# Shaping a minibinder against a thioesterase domain

A helical tyrosine sat amid the site studied here, on a thioesterase domain-containing protein from Bacillota. To one side lay a helix bearing two arginines, and to the other, loops and the chain's tail.

Target sequence: MSAANETAALLRRRIAQVSELAPGSIGDMLHFELLDCDPEAGDYFLSCRTADWMRNPAGTLHGGLCATVLDQAMGIIPYCLKTEAGIAPTVQLSVNYHRPLNPGAEVVIKAHVVSVSRSLITLSAEAWPKEAPGKLCLSGTGLYLWKPAHL

Starting minibinder, 83 residues: SIKDMLLELARATGDERAVEAVEKAFEEGDSAALAFLIDYLKGKLSKEEMVEAVEEIAENHPEFSPMQVMMILEQAREMFKRR

Predicted complex (target, then binder):
């Protein structure tokens, strides 16, 4: 089995665990899926589904929920980068809003591994509506602290 | 530590032989036994008992929430199966 196939299987298992262990959590409600990954390039493509309740007063996807989409998509990636058990809480999250997203849209997120150290994982992300590839709506960065559970 | 979490889980079942088995499996580095014991201990507890056990474990390991303890135990099970 190729390294990409093993990584994809692990990420799909971690995504499923969010729903299994935390039903009704925001990560569960967004219905994330892994579309593709290229671990050698550090590129991971996910999708999620947004809903009408996520709208801001202007009727577009609430900026805080946009940040949540990026944070959830990037935050699962550390679990395939570390071989030990642990957790990866968010330390810093930065989001740029280029174009509005519509509530109810399916959103594609490209997460890119920027750097990996013993305790810190830096990712970047870009997001666009699935039906308009390349129409950049969000970009951002995330910093995740690896906290191992030692044997 | 994962060892401490497993011992606490074993104690929650009330099965002293399970506690001894966890200690022995760690001492001997018996990964297959540890993977089996995680499944065994989970099967000994009802859903409600597991929630209570994990909440108590999380109190002793304040760096982790109860949900994170559950995730770590599953990660450990997967890790032990690979060895």
């Amino acid at each position: 089995m190729s390294a990409a196939n093993e990584t994809a299987a692990l990420l799909r298992r971690r995504i499923a665990q969010v729903s299994e262990l935390a039903p009704g959590s925001i990560g569960d409600m967004l219905h994330f899926e892994l579309l593709d990954c290229d671990p050698e390039a550090g590129d991971y493509f996910l999708s999620c589904r947004t809903a009408d309740w996520m709208r801001n007063p202007a009727g577009t996807l609430h900026g805080g929920l946009c940040a949540t989409v990026l944070d959830q998509a990037m935050g699962i990636i550390p679990y395939c980068l570390k071989t030990e058990a642990g957790i990866a809480p968010t330390v810093q999250l930065s989001v740029n809003y280029h174009r509005p997203l519509n509530p109810g849209a399916e959103v594609v997120i490209k997460a890119h591994v920027v750097s990996v150290s013993r305790s810190l994982i830096t990712l970047s992300a870009e997001a666009w509506p699935k039906e308009a590839p390349g129409k950049l709506c969000l970009s951002g960065t995330g910093l995740y602290l690896w906290k191992p559970a030692h044997l | 530590s994962i060892k401490d979490m497993l011992l606490e889980l074993a104690r929650a079942t009330g099965d002293e032989r399970a506690v001894e088995a966890v200690e022995k499996a760690f001492e001997e580095g018996d990964s297959a036994a540890l993977a089996f014991l995680i499944d065994y201990l989970k099967g000994k507890l009802s859903k409600e008992e597991m929630v209570e056990a994990v909440e108590e474990i999380a109190e002793n390991h304040p760096e982790f929430s109860p949900m994170q303890v559950m995730m770590i135990l599953e990660q450990a099970r997967e890790m032990f199966k690979r060895r």

Every structure and binding change described here was a computational prediction, not an observation.

The binder laid its fifth helix across the site, while its Ile2 met the target's tail. Each mutant was built on the best design so far, the reference, and compared with it. Substituted residues are always the binder's, and the partners they touch are the target's.

## 1. Met67 and Gln68

Two substitutions came first in helix 5: Met67 to Phe and Gln68 to Asp. The methionine had rested on Leu21 and Ala22, the glutamine on Ile87. The mutant was predicted to bind better and became the reference. Phe67 additionally reached Val18, while Asp68 stayed on Ile87. Fuller coverage of a hydrophobic patch may have helped, though neither substitution was tested alone.

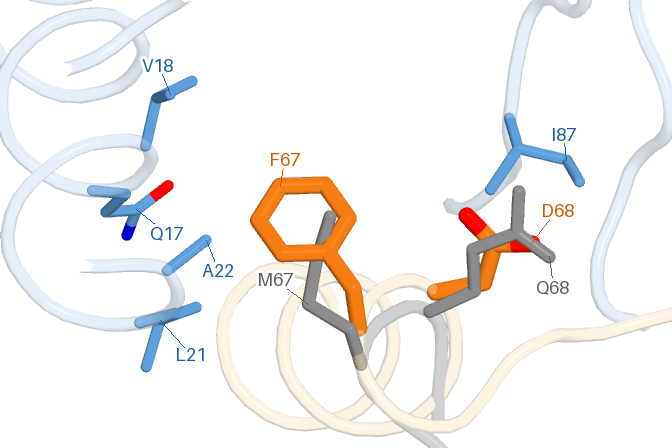
Met67 to Phe and Gln68 to Asp near Val18, Leu21, Ala22 and Ile87, with old side chains gray, new ones orange and target residues blue. Here and below, any dashes link polar atoms that lie close in one sampled model; the description keeps to bonds found in a majority of the models.

## 2. Gln75 and Glu78

Next came Gln75 to Met and Glu78 to Asp. Gln75 had touched Tyr79 and Ala85 and hydrogen-bonded to the Gly86 backbone; Glu78 had formed salt bridges with Arg13 and Arg14. Predicted affinity was far lower, and the binder could not be placed reliably. Methionine cannot make that hydrogen bond, a plausible cause.

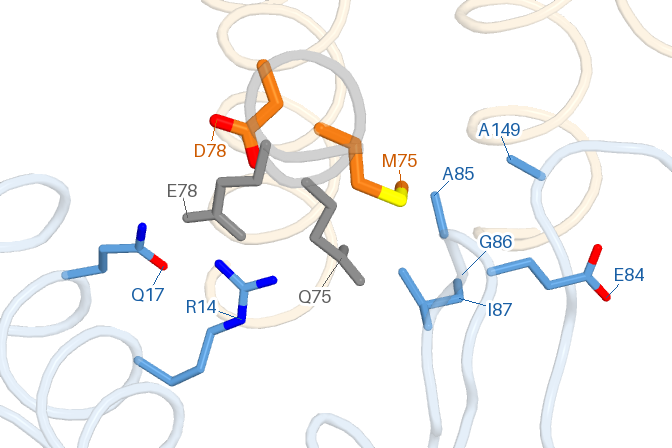
Gln75 to Met and Glu78 to Asp near Arg14, Ala85 and Gly86.

## 3. Phe67, Glu74 and Glu78

This mutant combined Phe67 to His, Glu74 to Lys and Glu78 to Lys. Phe67 had covered the hydrophobic patch, Glu74 had grazed Gln17, and Glu78 had paired with both arginines. The predicted effect was strongly negative, leaving no trustworthy arrangement. The lysines probably repelled the arginines, and histidine is more polar than phenylalanine.

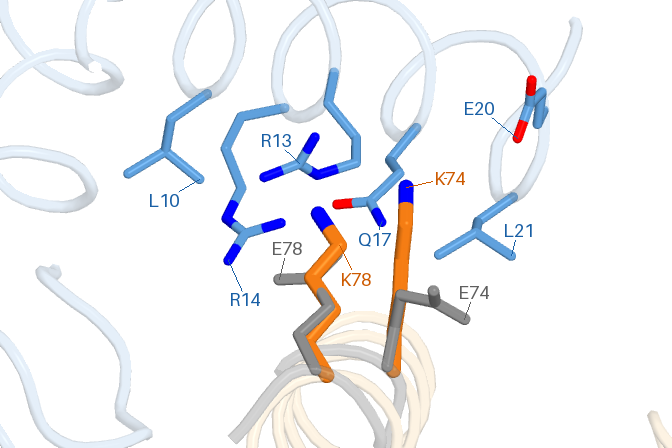
Glu74 to Lys and Glu78 to Lys, overlaid on the earlier pose near Arg13, Arg14 and Gln17.

## 4. Phe67, Asp68 and Glu78

Phe67 to Tyr, Asp68 to Ala and Glu78 to Phe altered the contacts with the hydrophobic patch, Ile87 and the arginines, respectively. This was a much poorer predicted binder, its placement uncertain. Losing two negative charges, one of them salt-bridged, may explain that.

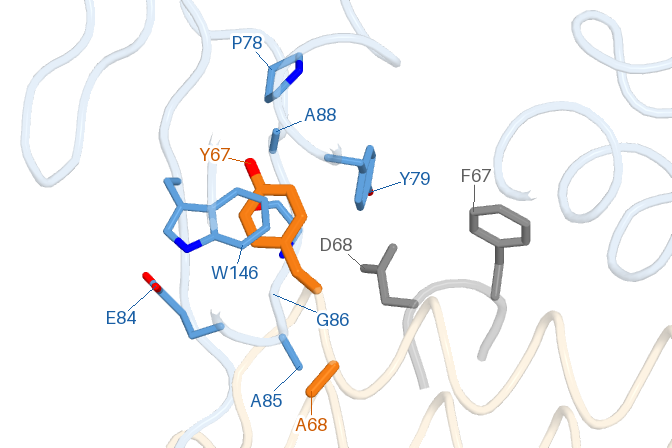
Phe67 to Tyr and Asp68 to Ala, overlaid on the earlier pose near Tyr79 and Ile87.

## 5. Met71 and Glu78

Met71 to Asp accompanied Glu78 to Lys. Met71 had lain against Gln17, Leu21 and Tyr79, and Glu78 against the arginines. By the score the mutant was far inferior, and no dependable complex emerged. A carboxylate among nonpolar groups and a lysine facing arginines could each have been costly.

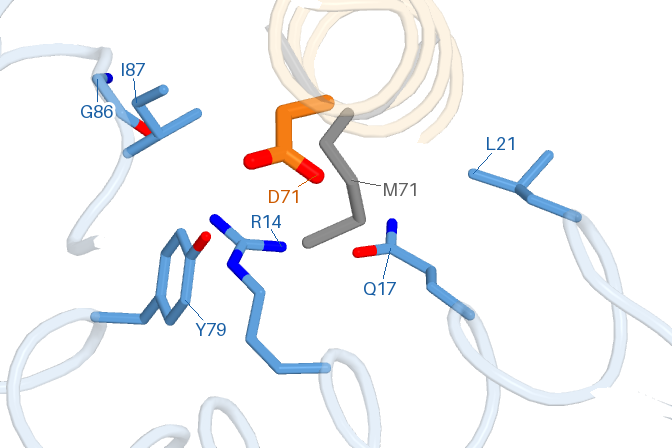
Met71 to Asp, overlaid on the earlier pose near Gln17, Leu21 and Tyr79.

## 6. Met71 and Ala76

Met71 to Phe came with Ala76 to Gln. Met71 had touched Gln17, Leu21 and Tyr79, while Ala76 had only brushed Ala85. Predicted affinity was higher, making this the reference. Phe71 kept those partners and added Arg14, Gln76 reached Leu151, and neighboring binder residues gained contacts too. The larger side chains apparently filled spare room, with their separate contributions unknown.

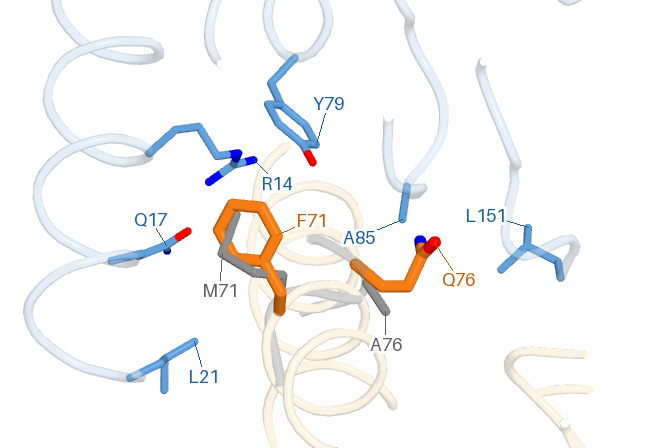
Met71 to Phe and Ala76 to Gln near Arg14, Leu21, Tyr79 and Leu151.

## 7. Asp68, Phe71 and Arg82

The substitutions were Asp68 to Tyr, Phe71 to Leu and Arg82 to Ala. Asp68 had touched Ile87, Phe71 had spanned its four partners, and Arg82 had no lasting contact. The mutant was predicted to bind far worse. Tyr68 stayed on Ile87, but Leu71 lost Arg14 and Gln17, and the binder's Gln75 lost Arg14 and Tyr79, suggesting looser central packing.

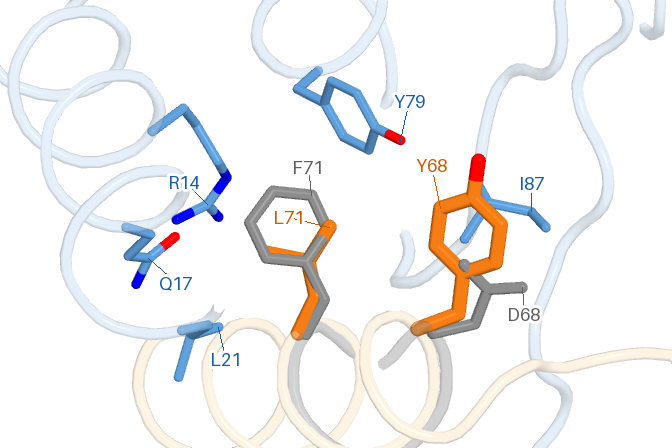
Phe71 to Leu and Asp68 to Tyr near Arg14, Gln17, Tyr79 and Ile87.

## 8. Ser1 and Phe67

Ser1 to Lys joined Phe67 to Gln. The serine had skimmed His150 and Leu151; the ring had rested on Leu21 and Ala22. A large negative effect was predicted. Lys1 met Ala149 and the His150 backbone, and Gln67 hydrogen-bonded to the Leu21 backbone. Those gains probably could not repay the lost hydrophobic packing.

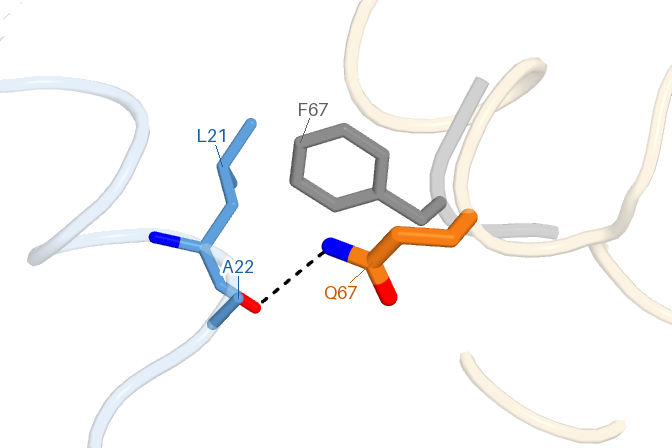
Phe67 to Gln beside Leu21 and Ala22.

## 9. Ser31, Glu78 and Lys81

Here the substitutions were Ser31 to Tyr in helix 3, Glu78 to Asp and Lys81 to Ala. Only Glu78 had engaged the target steadily, pairing with both arginines and hydrogen-bonding to Gln17. The mutant was superior by the score and became the reference. Asp78 kept both salt bridges but lost the hydrogen bond, and the binder's Phe67 regained Val18. These contacts did not clearly explain the gain, though removing a positive charge may have helped. Asp78's acceptability here cast suspicion on Met75 in mutant 2.

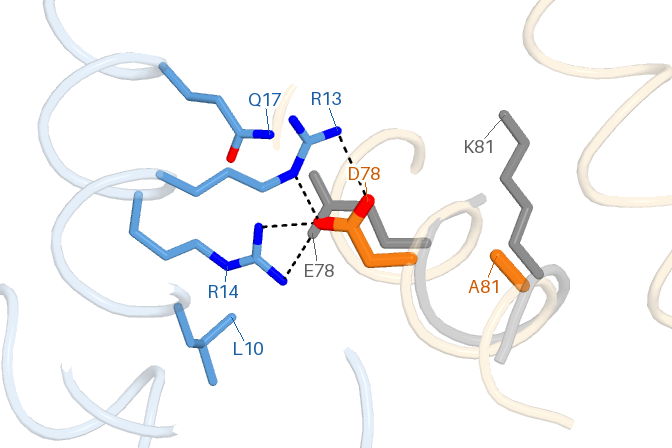
Glu78 to Asp and Lys81 to Ala near Arg13, Arg14 and Gln17.

## 10. Ile2, Asn60 and Met79

Ile2 to Val, Asn60 to Ser and Met79 to Ile followed. Ile2 had lain along Ala149, His150 and Leu151, Met79 along Thr83, Glu84 and Ala85, and Asn60 had no steady partner. Predicted affinity was about unchanged, so the reference stayed. Val2 lost packing against His150 but kept their backbone hydrogen bond, and Ile79 lost Thr83. Both losses seemed peripheral.

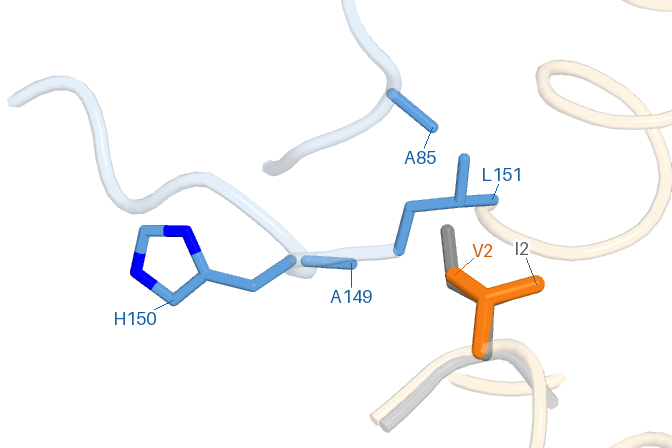
Ile2 to Val beside Ala149, His150 and Leu151.

## 11. Ile2, Asp68 and Phe71

Ile2 to Val, Asp68 to Glu and Phe71 to Met affected residues touching the tail, Ile87 and the central patch around Tyr79. The result was a far poorer predicted binder. Val2 behaved as before, Glu68 remained on Ile87, and Met71 lost Arg14 and Gln17. Removing the ring was a likely cause, but Glu68 could have contributed.

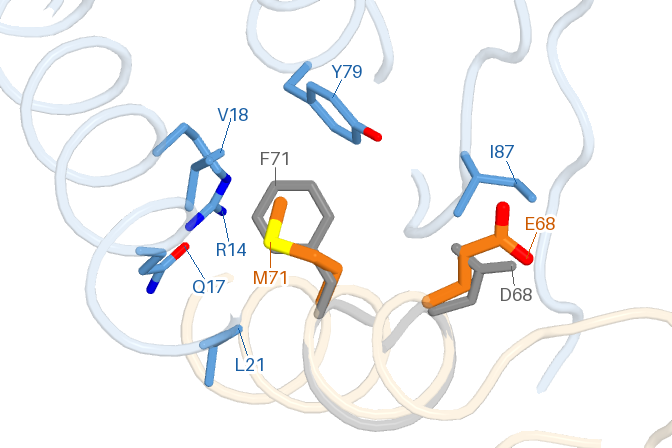
Phe71 to Met and Asp68 to Glu near Arg14, Gln17, Tyr79 and Ile87.

## 12. Ile2, Leu73 and Met79

Ile2 to Val on the tail and Met79 to Ile on the Thr83 loop were combined with Leu73 to Ile, which had no regular partner. The score rated mutant and reference about equal. Ile73 also stayed clear, and the binder's Phe26 met Leu151, perhaps offsetting the trimmed contacts.

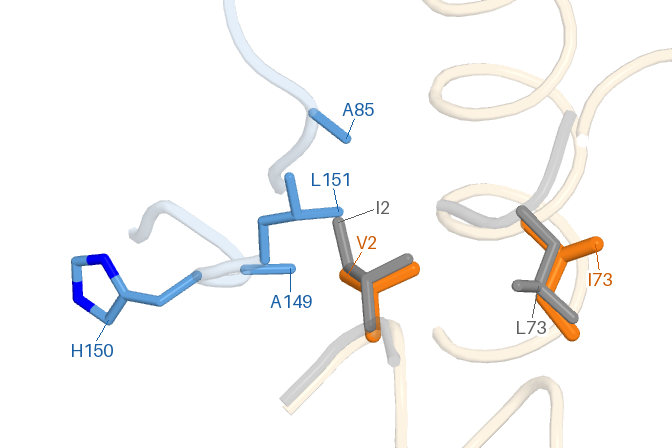
Ile2 to Val and Leu73 to Ile, shown with Ala149, His150 and Leu151.

## 13. Ile2 and Met79

Ile2 to Val and Met79 to Ile, at the tail and loop contacts, then appeared by themselves. The predicted effect was neutral, and neither was kept. Packing on His150 and Thr83 again disappeared, suggesting that both positions tolerated modest hydrophobic swaps.

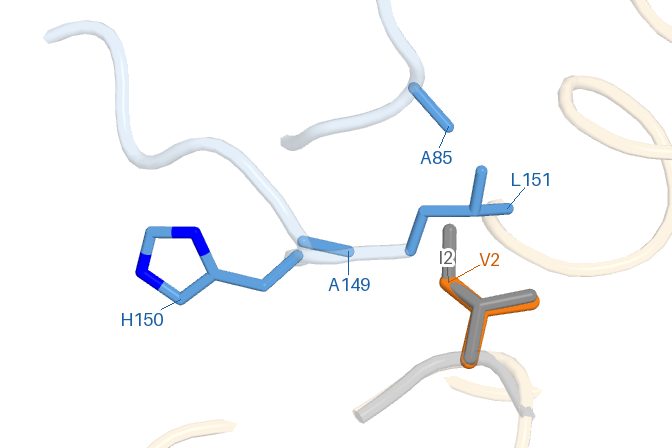
Ile2 to Val near Ala85, Ala149, His150 and Leu151.

## 14. Glu63, Asp68 and Glu74

Three acids changed: Glu63 to Ala, Asp68 to Glu and Glu74 to Gln. Loop residue Glu63 had grazed Ile87 and Lys147, Asp68 had touched Ile87, and Glu74 had formed a salt bridge with Arg13. Predicted affinity was much lower. Glu68 kept Ile87, but Gln74 merely brushed Gln17. The missing salt bridge may have mattered, although Glu68 was also present in mutant 11.

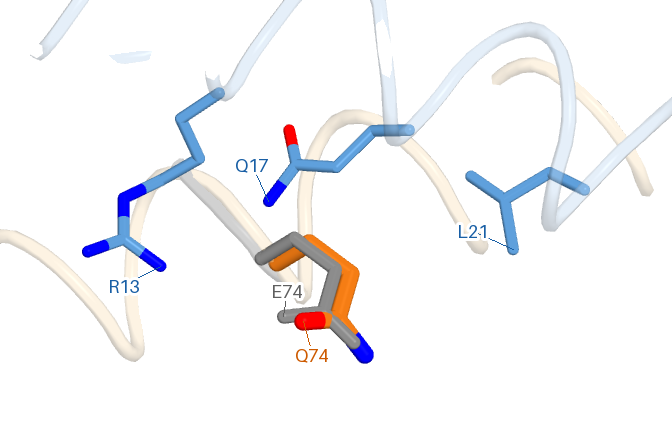
Glu74 to Gln near Arg13, Gln17 and Leu21.

## 15. Asp68 and Phe71

Asp68 to Ile and Phe71 to Leu replaced the residues against Ile87 and the central patch. The mutant was predicted to bind much worse, with no credible placement. Leucine may again have underfilled the patch, but every replacement of Phe71 also changed Asp68, leaving their roles entangled.

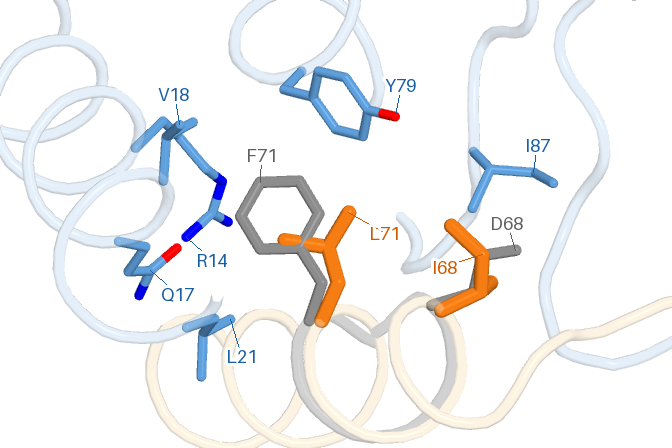
Phe71 to Leu and Asp68 to Ile near Leu21, Tyr79 and Ile87.

## 16. Arg17 and Met79

Arg17 to Glu, in helix 2, accompanied Met79 to Ile. Arg17 had no steady contact, while Met79 had lined Thr83, Glu84 and Ala85. Predicted affinity stayed about level, and the reference stood. Glu17 remained uninvolved and Ile79 lost Thr83, an apparently dispensable contact.

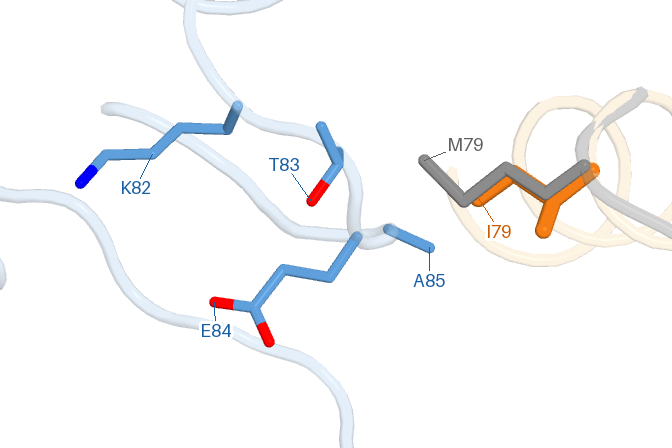
Met79 to Ile beside Thr83, Glu84 and Ala85.

## What the predictions favored

The best design was mutant 9, a far better predicted binder than the start, with a confidently modelled interface. It carried Tyr31, Phe67, Asp68, Phe71, Gln76, Asp78 and Ala81.

Final sequence: SIKDMLLELARATGDERAVEAVEKAFEEGDYAALAFLIDYLKGKLSKEEMVEAVEEIAENHPEFSPFDVMFILEQQRDMFARR

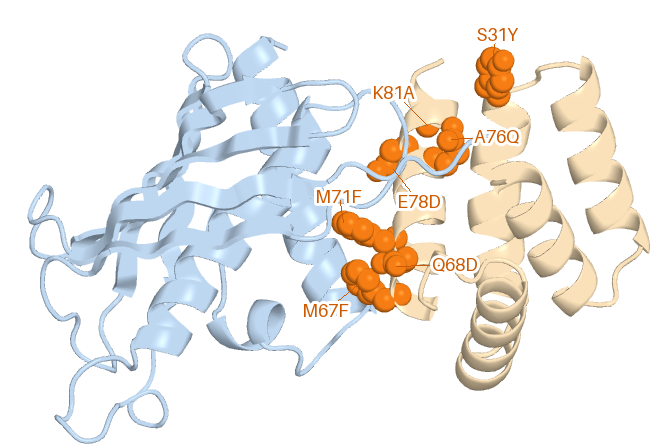
The final complex, with the target pale blue, the binder pale orange and side chains differing from the start as orange spheres.

Although substitutions were always tested in groups, the predictions favored a hydrophobic center on helix 5: phenylalanine at binder position 67 over the target's Val18, Leu21 and Ala22, and another at 71 against Arg14, Gln17, Leu21 and Tyr79. Beside it they favored acids at 74 and 78 facing the target's arginines, glutamine at 75 bonding to the Gly86 backbone and, tentatively, aspartate at 68. Binder positions 2 and 79 accepted modest hydrophobic changes. The predictions argued against polar residues at 67, smaller or charged ones at 71, methionine at 75, and neutral or positive residues in place of the acids facing Arg13 and Arg14.